# Substitutions in an antibody Fv against a Herpetosiphon protein

The target is a putative restriction endonuclease domain-containing protein from Herpetosiphon.

Target sequence: MPTQRLIDLEHFLQADFQHAELVQGVVQPVSPVQLQHSLIVTKLLVSLSLWNQTQTQPGLVGTELGFILGPNTLRAADVFFINSNQLGQQQSGDRYWQGAPSLAVEVISPNERAIDVEEKINDYLAANLQLMWIIYPRLGSVHQIEPTQPRRILGLNDCLEHARILPQFVVPIRELLS

Starting Fv, numbered sequentially along each chain: VH: QVQLQESGPGLVAPSQSLSITCTVSGFSLTSYEVNWVRQPPGKGLEWLGMINTNGITTYNSALKSRLSISKDNSKSQVFLKMNSLHTDDTARYYCARLTEIGFDYWGQGTTLTVSS VL: DIVLTQSPASLSASVGETVTITCRASGNIVNYLAWYQQKQGKSPQLLVYYASNLADGVPSRFSGSGSGTQYSLKINSLQPEDFGSYYCQHIFDEILTFGGGTKLEIK

Here is the predicted structure of the unmutated complex.
Amino acid sequence: MPTQRLIDLEHFLQADFQHAELVQGVVQPVSPVQLQHSLIVTKLLVSLSLWNQTQTQPGLVGTELGFILGPNTLRAADVFFINSNQLGQQQSGDRYWQGAPSLAVEVISPNERAIDVEEKINDYLAANLQLMWIIYPRLGSVHQIEPTQPRRILGLNDCLEHARILPQFVVPIRELLS
Amino acid sequence: QVQLQESGPGLVAPSQSLSITCTVSGFSLTSYEVNWVRQPPGKGLEWLGMINTNGITTYNSALKSRLSISKDNSKSQVFLKMNSLHTDDTARYYCARLTEIGFDYWGQGTTLTVSS
Amino acid sequence: DIVLTQSPASLSASVGETVTITCRASGNIVNYLAWYQQKQGKSPQLLVYYASNLADGVPSRFSGSGSGTQYSLKINSLQPEDFGSYYCQHIFDEILTFGGGTKLEIK
């Protein structure tokens, strides 16, 4: 196992780590995902993308973009939405996104530890993320996280929706996880 | 049906080594991780360690110098090895499947007695 | 390592009574707490996950609650089959730990 060394964001970017995150100065590699994870990401990405095209001012929907959430922290999201009101603040193109998206989605894999998931949530919230969905495929549940509000636990009979961040977007969780 | 079954030597002398095999069926070791737990007679449960789907291991802090966990995905088997056995290592040894909800399936356990 | 302190260590109660078992964690485990029932001579069985969700097939007289570092398991209207030992466990960190257990005796 490689030793964990603290590096700053500039060194991380210069070293061109492939498929990795920077977590408070620690380089964390990202493993390939399993089939169920990939299918869930794809279904949600398609639904969000189609919804986004119906908006008066579409934002950005995507996967695997790195977000600079602090001086020594870069996280990737499985699915993201960046509201159109954030677009004029940054140059689009070849670089990671400065700050949090409007929505970040994480699909939990079998090897992920709760403490690592909770650290990621805290990193996004500290960067002013407004909505996060943590999808637990094997539990059939989604944790909905918003600043200063109690976490909501959504089940198979609920929908992914949020009137303010994602107006008129609705995806049944049972269909997403099937 | 998901099943786990432990098999081991039953009786081992002090200072020797333990080797226990957990054979699983109904799920793949590439999709779920297996953990080891023991229970001395009349006492509580003690987590020993685990091997995740990628073969990465984590061990009980007090026991890690004596423990080794490995697996063979193609044989659906997880192996627990413990060196330098003590009479205090007498216990029932379980393997259990870990998920996001906890240990959802357990083997029936195998008893190890450490005695001269 | 997160230490789970479970109380009481043993408990006697009559059929029909309501009992509560507590589990205190040495650090915040963010509801990543499970409860197990172990009947004498048997393997443990999952009762509650994520602090308050009942596992499949668990009667509704069982309920889990709590957050942060304080958790409890409540059994309403005790039945004879509820006799046995109960354990809390966290799955928050890489090193997992169990509470010390509670032996429930029905009188």
């Amino acid at each position: 196992m490689p030793t964990q060394r603290l590096i700053d964001l500039e060194h991380f970017l210069q070293a061109d780590f492939q498929h990795a995150e920077l977590v408070q100065g620690v380089v964390q590699p990202v493993s390939p995902v399993q089939l169920q994870h990939s299918l869930i990401v794809t279904k949600l990405l398609v639904s969000l993308s189609l919804w986004n095209q119906t908006q008066t001012q579409p934002g950005l929907v995507g996967t695997e973009l790195g977000f600079i959430l602090g001086p020594n922290t870069l996280r990737a999201a499985d699915v993201f939405f960046i509201n159109s009101n954030q677009l004029g603040q940054q140059q689009s193109g070849d670089r990671y996104w400065q700050g949090a998206p409007s929505l970040a989605v994480e699909v939990i894999s079998p090897n992920e530890r709760a403490i690592d998931v909770e650290e990621k949530i805290n990193d996004y919230l500290a960067a002013n993320l407004q909505l996060m969905w943590i999808i637990y495929p094997r539990l059939g549940s989604v944790h909905q996280i918003e600043p200063t509000q109690p976490r909501r636990i959504l089940g198979l009979n609920d929908c992914l929706e949020h009137a303010r961040i994602l107006p008129q977007f609705v995806v049944p969780i049972r269909e997403l996880l099937s | 049906q998901v099943q786990l079954q432990e098999s081991g030597p039953g009786l081992v002398a002090p200072s020797q080594s333990l080797s226990i095999t957990c054979t699983v069926s109904g799920f793949s070791l590439t999709s779920y991780e297996v953990n080891w737990v023991r229970q001395p007679p009349g006492k509580g449960l003690e987590w020993l360690g685990m091997i995740n789907t990628n073969g990465i291991t984590t061990y009980n802090s007090a026991l890690k110098s004596r423990l080794s966990i490995s697996k063979d995905n193609s044989k659906s088997q997880v192996f627990l090895k413990m060196n330098s056995l003590h009479t205090d290592d007498t216990a029932r040894y379980y393997c259990a499947r870990l998920t996001e909800i906890g240990f959802d399936y357990w083997g029936q356990g195998t008893t190890l007695t450490v005695s001269s | 390592d997160i230490v789970l302190t479970q109380s009481p260590a043993s408990l006697s109660a009559s059929v029909g009574e309501t009992v509560t078992i507590t589990c205190r964690a040495s650090g915040n485990i963010v509801n990543y707490l499970a409860w197990y029932q172990q009947k004498q001579g048997k393997s443990p069985q999952l009762l509650v996950y994520y602090a308050s969700n009942l596992a499949d097939g668990v009667p509704s007289r069982f309920s889990g609650s709590g957050s942060g570092t304080q958790y409890s398991l409540k059994i309403n209207s005790l039945q004879p089959e509820d006799f046995g030992s109960y354990y809390c466990q966290h799955i928050f960190d890489e090193i997992l730990t169990f509470g010390g257990g509670t032996k429930l005796e029905i009188k």

All structures and effects on binding described here are computed, and none has been tested by experiment.

## Heavy Y32P and light V30R

The starting Fv is the first template. Its heavy Tyr32 rests against target Arg138, and light Val30 against target Glu118. The candidate is far inferior by the score and has no reliable pose. Proline may distort the heavy loop while removing its aromatic contact, but either substitution could be responsible.

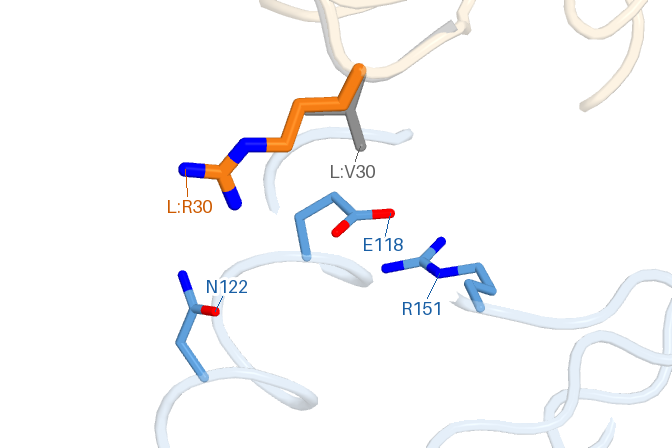
Light V30R (old side chain gray, new orange) with target Glu118, Asn122 and Arg151 (blue). Dashes in these pictures mark polar contacts in a single prediction; the text goes by what most predictions agree on, which may be fewer bonds.

## Heavy I56T

Heavy Ile56, in CDR-H2, makes no consistent target contact. The score is essentially unchanged, and the template stays. Threonine also lacks a lasting contact, which probably explains the tolerance, although light Glu94 gains a salt bridge to target Arg113.

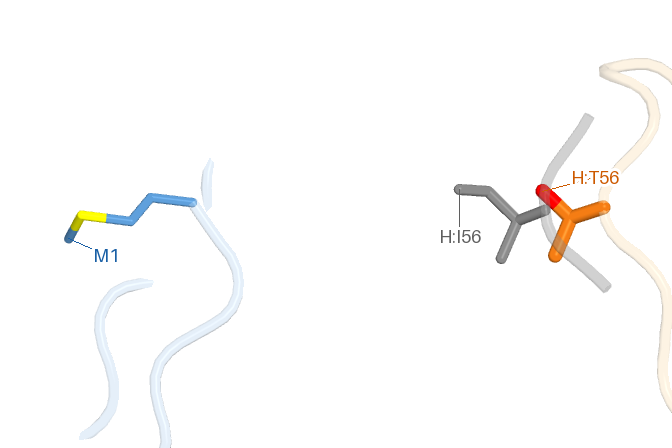
Heavy I56T with target Met1.

## Heavy E100T and light Y50D

Heavy Glu100, in CDR-H3, forms a salt bridge with target Arg138 and touches target Tyr136 and Leu139. Light Tyr50 lies against target His143. By the score, the pair is far inferior, and no dependable complex emerges. Losing the charge pair, the ring or both could account for this.

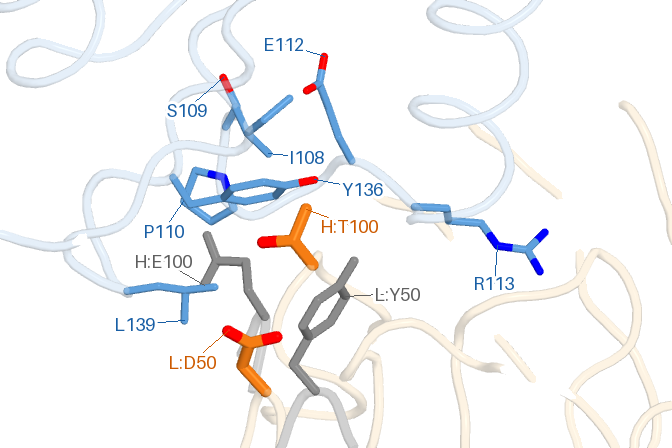
Heavy E100T and light Y50D with target residues including Ile108, Tyr136 and Leu139.

## Heavy S31N

Heavy Ser31, in CDR-H1, only grazes target Gln34 and Pro110. The candidate scores level with the template and is not kept. Asparagine lies against target Gln34 and hydrogen bonds to it, but such a bond may do little more than replace one to water.

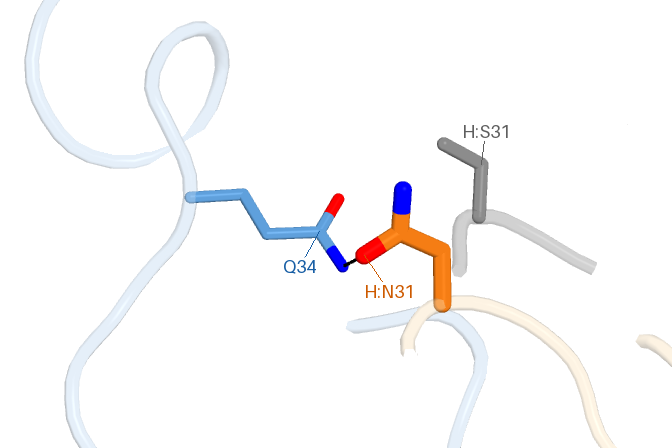
Heavy S31N with target Gln34.

## Heavy E33W

Heavy Glu33 forms a salt bridge with target Arg113. Tryptophan gives a comparable score, so glutamate stays. The indole contacts target Asn111 and Arg113 and hydrogen bonds to the backbone of target Pro110. Light Glu94 now pairs with that arginine, and light Asp93 meets target Ile115. These gains may offset the lost bridge.

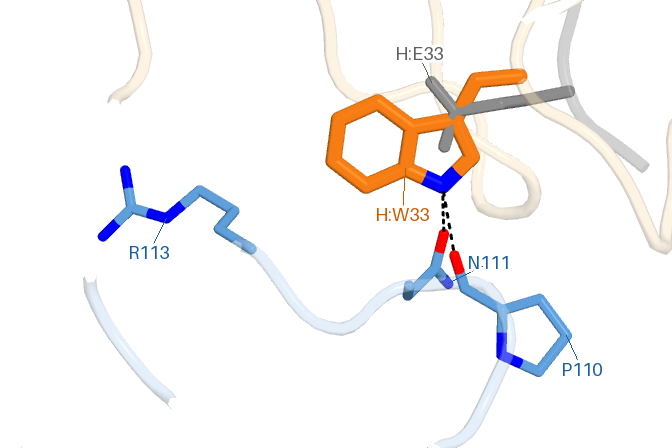
Heavy E33W with target Pro110, Asn111 and Arg113.

## Heavy N54D and light F92Y

Heavy Asn54 brushes target Ser31 and Asn111. Light Phe92, in CDR-L3, covers Ala114, Ile115 and Glu118 on a target helix, with a main-chain hydrogen bond to that isoleucine. The candidate is superior by the score and becomes the template.

Light Tyr92 keeps the same contacts, heavy Asp54 scarcely reaches target Asn111, and light Tyr49 leaves target Leu139. These contacts do not explain the gain, and neither substitution can be credited alone.

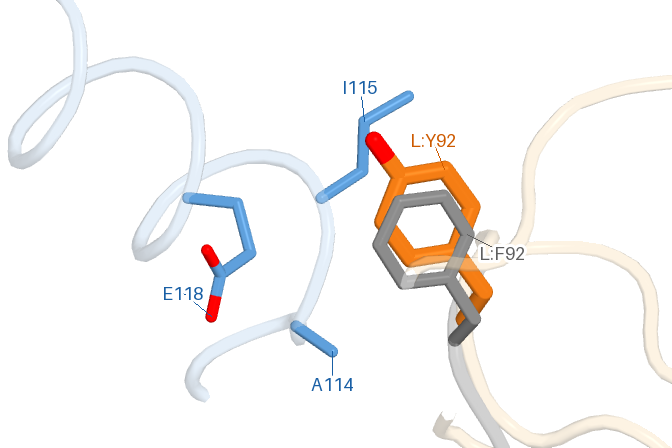
Light F92Y with target Ala114, Ile115 and Glu118.

## Heavy T99I

Heavy Thr99, in CDR-H3, has only marginal contact with target Arg138. Isoleucine proves superior by the score and is carried forward. It fits against target Arg138 and Leu139, while light Asp93 gains a backbone hydrogen bond to target Arg113. A larger, nonpolar side chain probably suits the surface formed by leucine and the hydrocarbon stem of arginine.

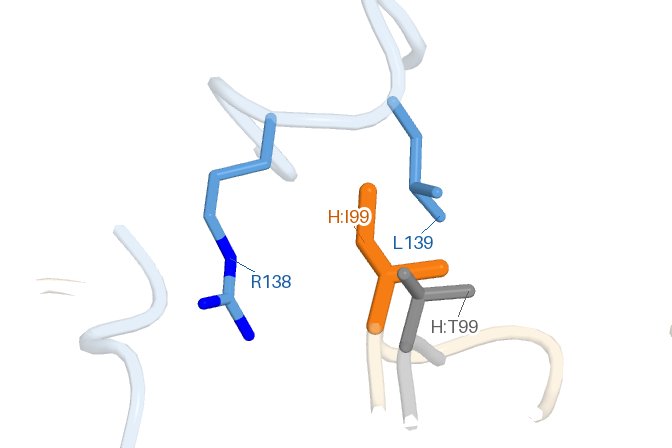
Heavy T99I with target Arg138 and Leu139.

## Heavy Y32D and heavy N52M

Heavy Tyr32 lies against target Arg138, and heavy Asn52 against target Asn111. This pair is far inferior to the template by the score.

Heavy Asp32 makes a salt bridge with target Arg138, but heavy Arg97 now sits close to that same positive charge. Heavy Met52 merely grazes target Arg113. Hydrogen bonds disappear from heavy Ser31 to target Arg138 and from heavy Thr53 and Asp54 to target Asn111. The new charge pair apparently cannot repay this disruption.

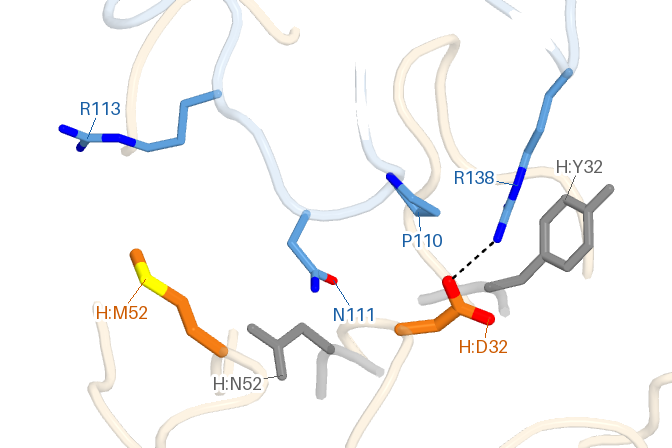
Heavy Y32D and N52M with target Pro110, Asn111, Arg113 and Arg138.

## Heavy I101F and light Y32R

Heavy Ile101 touches target Leu139. Light Tyr32, in CDR-L1, sits on target Ala114 and Glu118 and hydrogen bonds to the latter. The score marks the candidate as far inferior, and its placement is uncertain. Arginine might pair with glutamate in principle, yet it may not reproduce the ring's fit. The phenylalanine could also cause crowding.

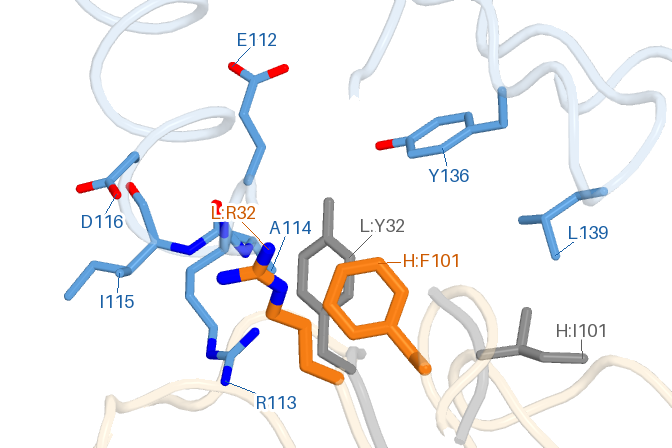
Light Y32R and heavy I101F, overlaid on the template's pose, with target residues including Ala114, Tyr136 and Leu139.

## Heavy L98F and light Y50W

Heavy Leu98 skims target Arg113 and Arg138, while light Tyr50, in CDR-L2, contacts target His143 and Ile153. The score hardly moves, and the template is retained. Heavy Phe98 meets target Arg113, and light Trp50 covers target Tyr136, Leu139 and His143. However, heavy Ile99 and Glu100 lose target Leu139, so the larger rings seem to trade one contact for another.

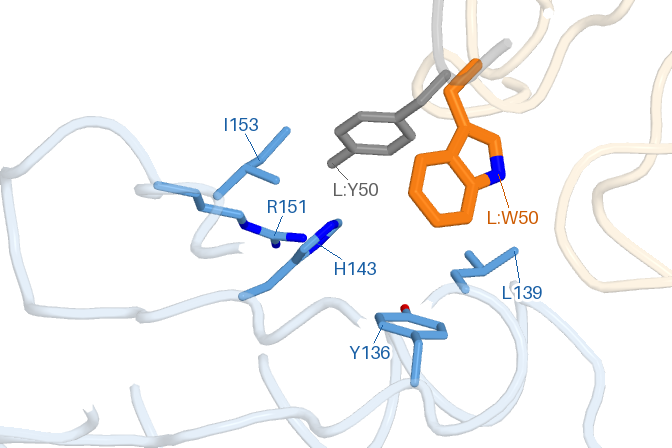
Light Y50W with target Tyr136, Leu139, His143, Arg151 and Ile153.

## Light V30A

Light Val30 leans on target Glu118. Alanine is about equivalent by the score and is not adopted. It makes no persistent target contact, suggesting that the valine contact contributes little.

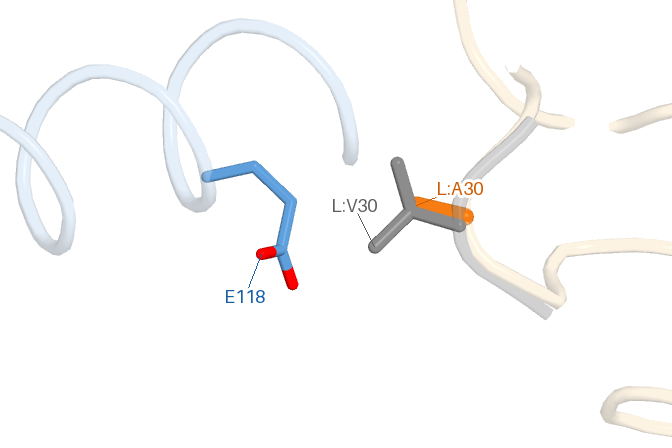
Light V30A with target Glu118.

## Light Y92S

In the current template, light Tyr92 rests on target Ala114 and Ile115, with main-chain hydrogen bonds to both. Serine is far inferior by the score. Of those contacts, only the bond to target Ile115 survives. Neighboring light Asp93 also loses that isoleucine, and the salt bridges around target Arg113 rearrange. Since phenylalanine and tyrosine both cover this helix, the likely cause is loss of the ring's nonpolar surface.

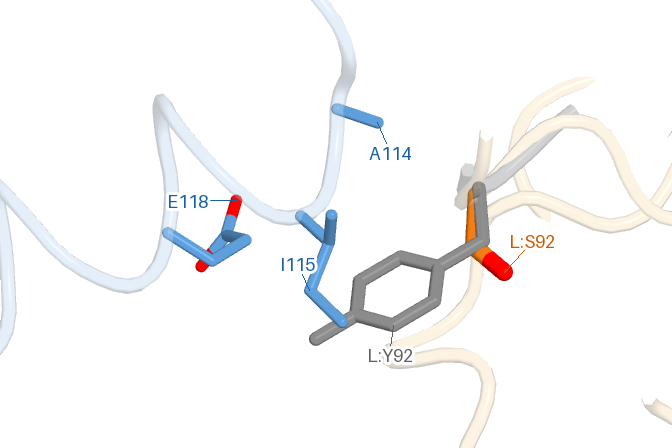
Light Y92S with target Ala114, Ile115 and Glu118.

## Heavy N52M

Heavy Asn52, which contacts target Asn111, is now replaced alone. The candidate roughly ties with the template, which stays. Methionine preserves the contact, and heavy Thr53 reaches target Pro110, but heavy Asp54 and light Asp93 lose hydrogen bonds. Heavy Glu33 switches its salt bridge from target Arg113 to Arg138. The tolerance suggests that the earlier decline with heavy Y32D and N52M arises from Y32D or from the combination.

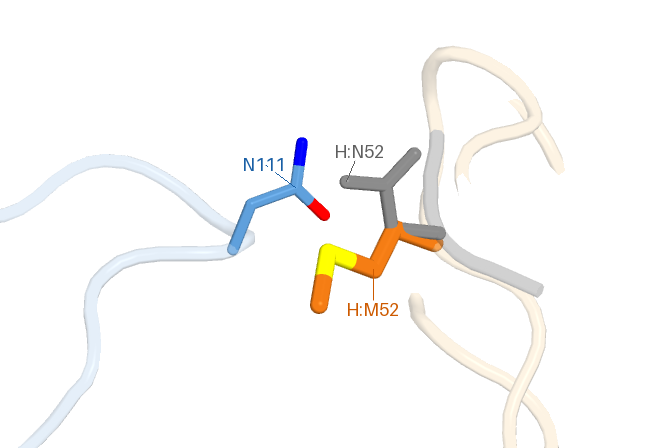
Heavy N52M with target Asn111.

## Heavy S31F and heavy L98A

Heavy Ser31 hydrogen bonds through its backbone to target Arg138, and heavy Leu98 lightly touches target Arg113 and Arg138. The score shows no clear difference, so neither substitution is kept. Heavy Phe31 retains the bond and spreads over target Gln34, Pro110 and Arg138, while heavy Ala98 just reaches that arginine. Losses elsewhere, including the contact of heavy Glu100 with target Leu139, may cancel the added surface.

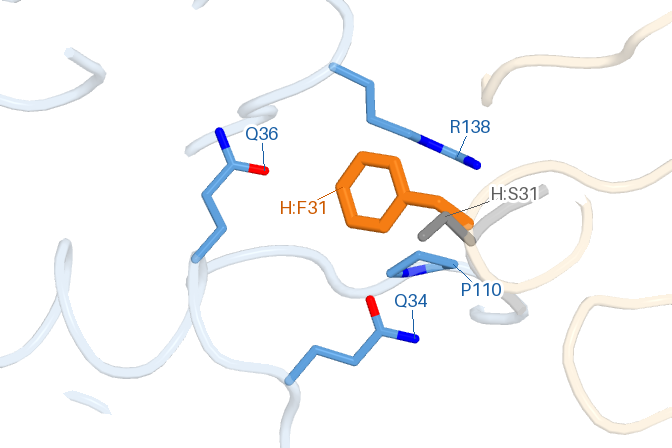
Heavy S31F with target Gln34, Gln36, Pro110 and Arg138.

## Heavy M50E and heavy I101G

Heavy Met50 grazes target Arg113, and heavy Ile101 rests on target Leu139. By the score this candidate is superior, and it replaces the template.

Heavy Glu50 has no stable target contact, and heavy Gly101 hardly reaches target Leu139. Heavy Ile99 and Glu100 also leave that leucine, while light Tyr49 returns to it. Heavy Glu33 moves from target Arg113 to Arg138 and bonds to the backbone of target Asn111, a shift also seen in candidates that do not improve. Glycine may let CDR-H3 settle differently, and glutamate may complement the target's arginines at a distance, but the two effects cannot be separated.

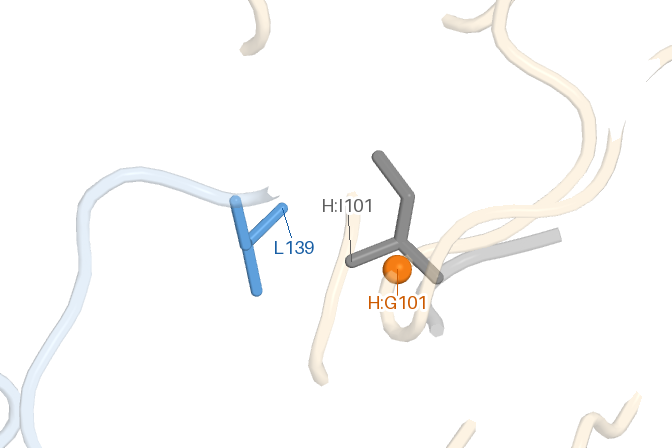
Heavy I101G with target Leu139.

## Heavy Y32R and light Y32L

Heavy Tyr32 contacts target Arg138. Light Tyr32 covers target Ala114 and Glu118 and hydrogen bonds to target Glu118 and Tyr136. Replacing both gives a far inferior candidate by the score, with no trustworthy pose. Plausibly, the new arginine repels target Arg138, and leucine cannot supply the hydroxyl's bonds. Either could suffice.

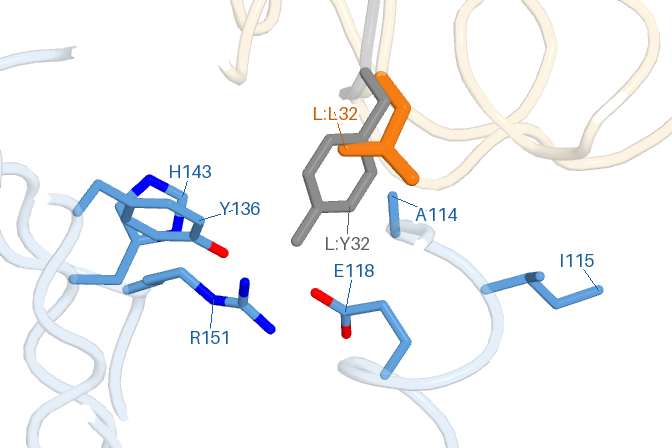
Light Y32L, overlaid on the template's pose, with target residues including Ala114, Glu118 and Tyr136.

## The resulting design

The best design carries heavy M50E, N54D, T99I and I101G with light F92Y. It is far superior to the starting Fv by the score, and its interface is predicted with confidence.

Final sequences: VH: QVQLQESGPGLVAPSQSLSITCTVSGFSLTSYEVNWVRQPPGKGLEWLGEINTDGITTYNSALKSRLSISKDNSKSQVFLKMNSLHTDDTARYYCARLIEGGFDYWGQGTTLTVSS VL: DIVLTQSPASLSASVGETVTITCRASGNIVNYLAWYQQKQGKSPQLLVYYASNLADGVPSRFSGSGSGTQYSLKINSLQPEDFGSYYCQHIYDEILTFGGGTKLEIK

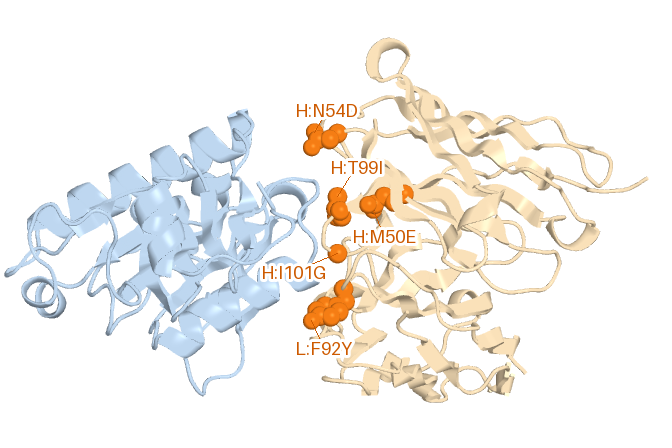
The final complex, with the target pale blue, the Fv pale orange and the substituted side chains as orange spheres.

## What the target asks of a binder

The predictions favor aromatic rings from the light chain against the target helix bearing Ala114, Ile115 and Glu118. The clearest case is light position 92, where serine cannot replace tyrosine. Light Tyr32 adds hydrogen bonds to target Glu118 and Tyr136. Nearby, light Tyr49 covers target Leu139, and light Tyr50 meets target His143, Arg151 and Ile153.

Around target Arg138, the models favor nonpolar contact from heavy Tyr32 and Ile99, together with negative charge from heavy Glu100 and the more replaceable Glu33. Light Glu94 pairs with target Arg113, and the small polar residues at heavy positions 52 to 54 hold target Asn111, although methionine is tolerated at 52. Glycine at heavy 101 is favored in combination with glutamate at heavy 50.

Extra contacts from heavy positions 31, 33 and 98, or tryptophan at light 50, bring no predicted advantage in the candidates tried. The predictions argue against removing the rings at heavy 32 and light 32, 50 and 92, losing the charge at heavy 100, or placing positive charge beside target Arg138. Apart from light 92, these cautions rest on paired substitutions.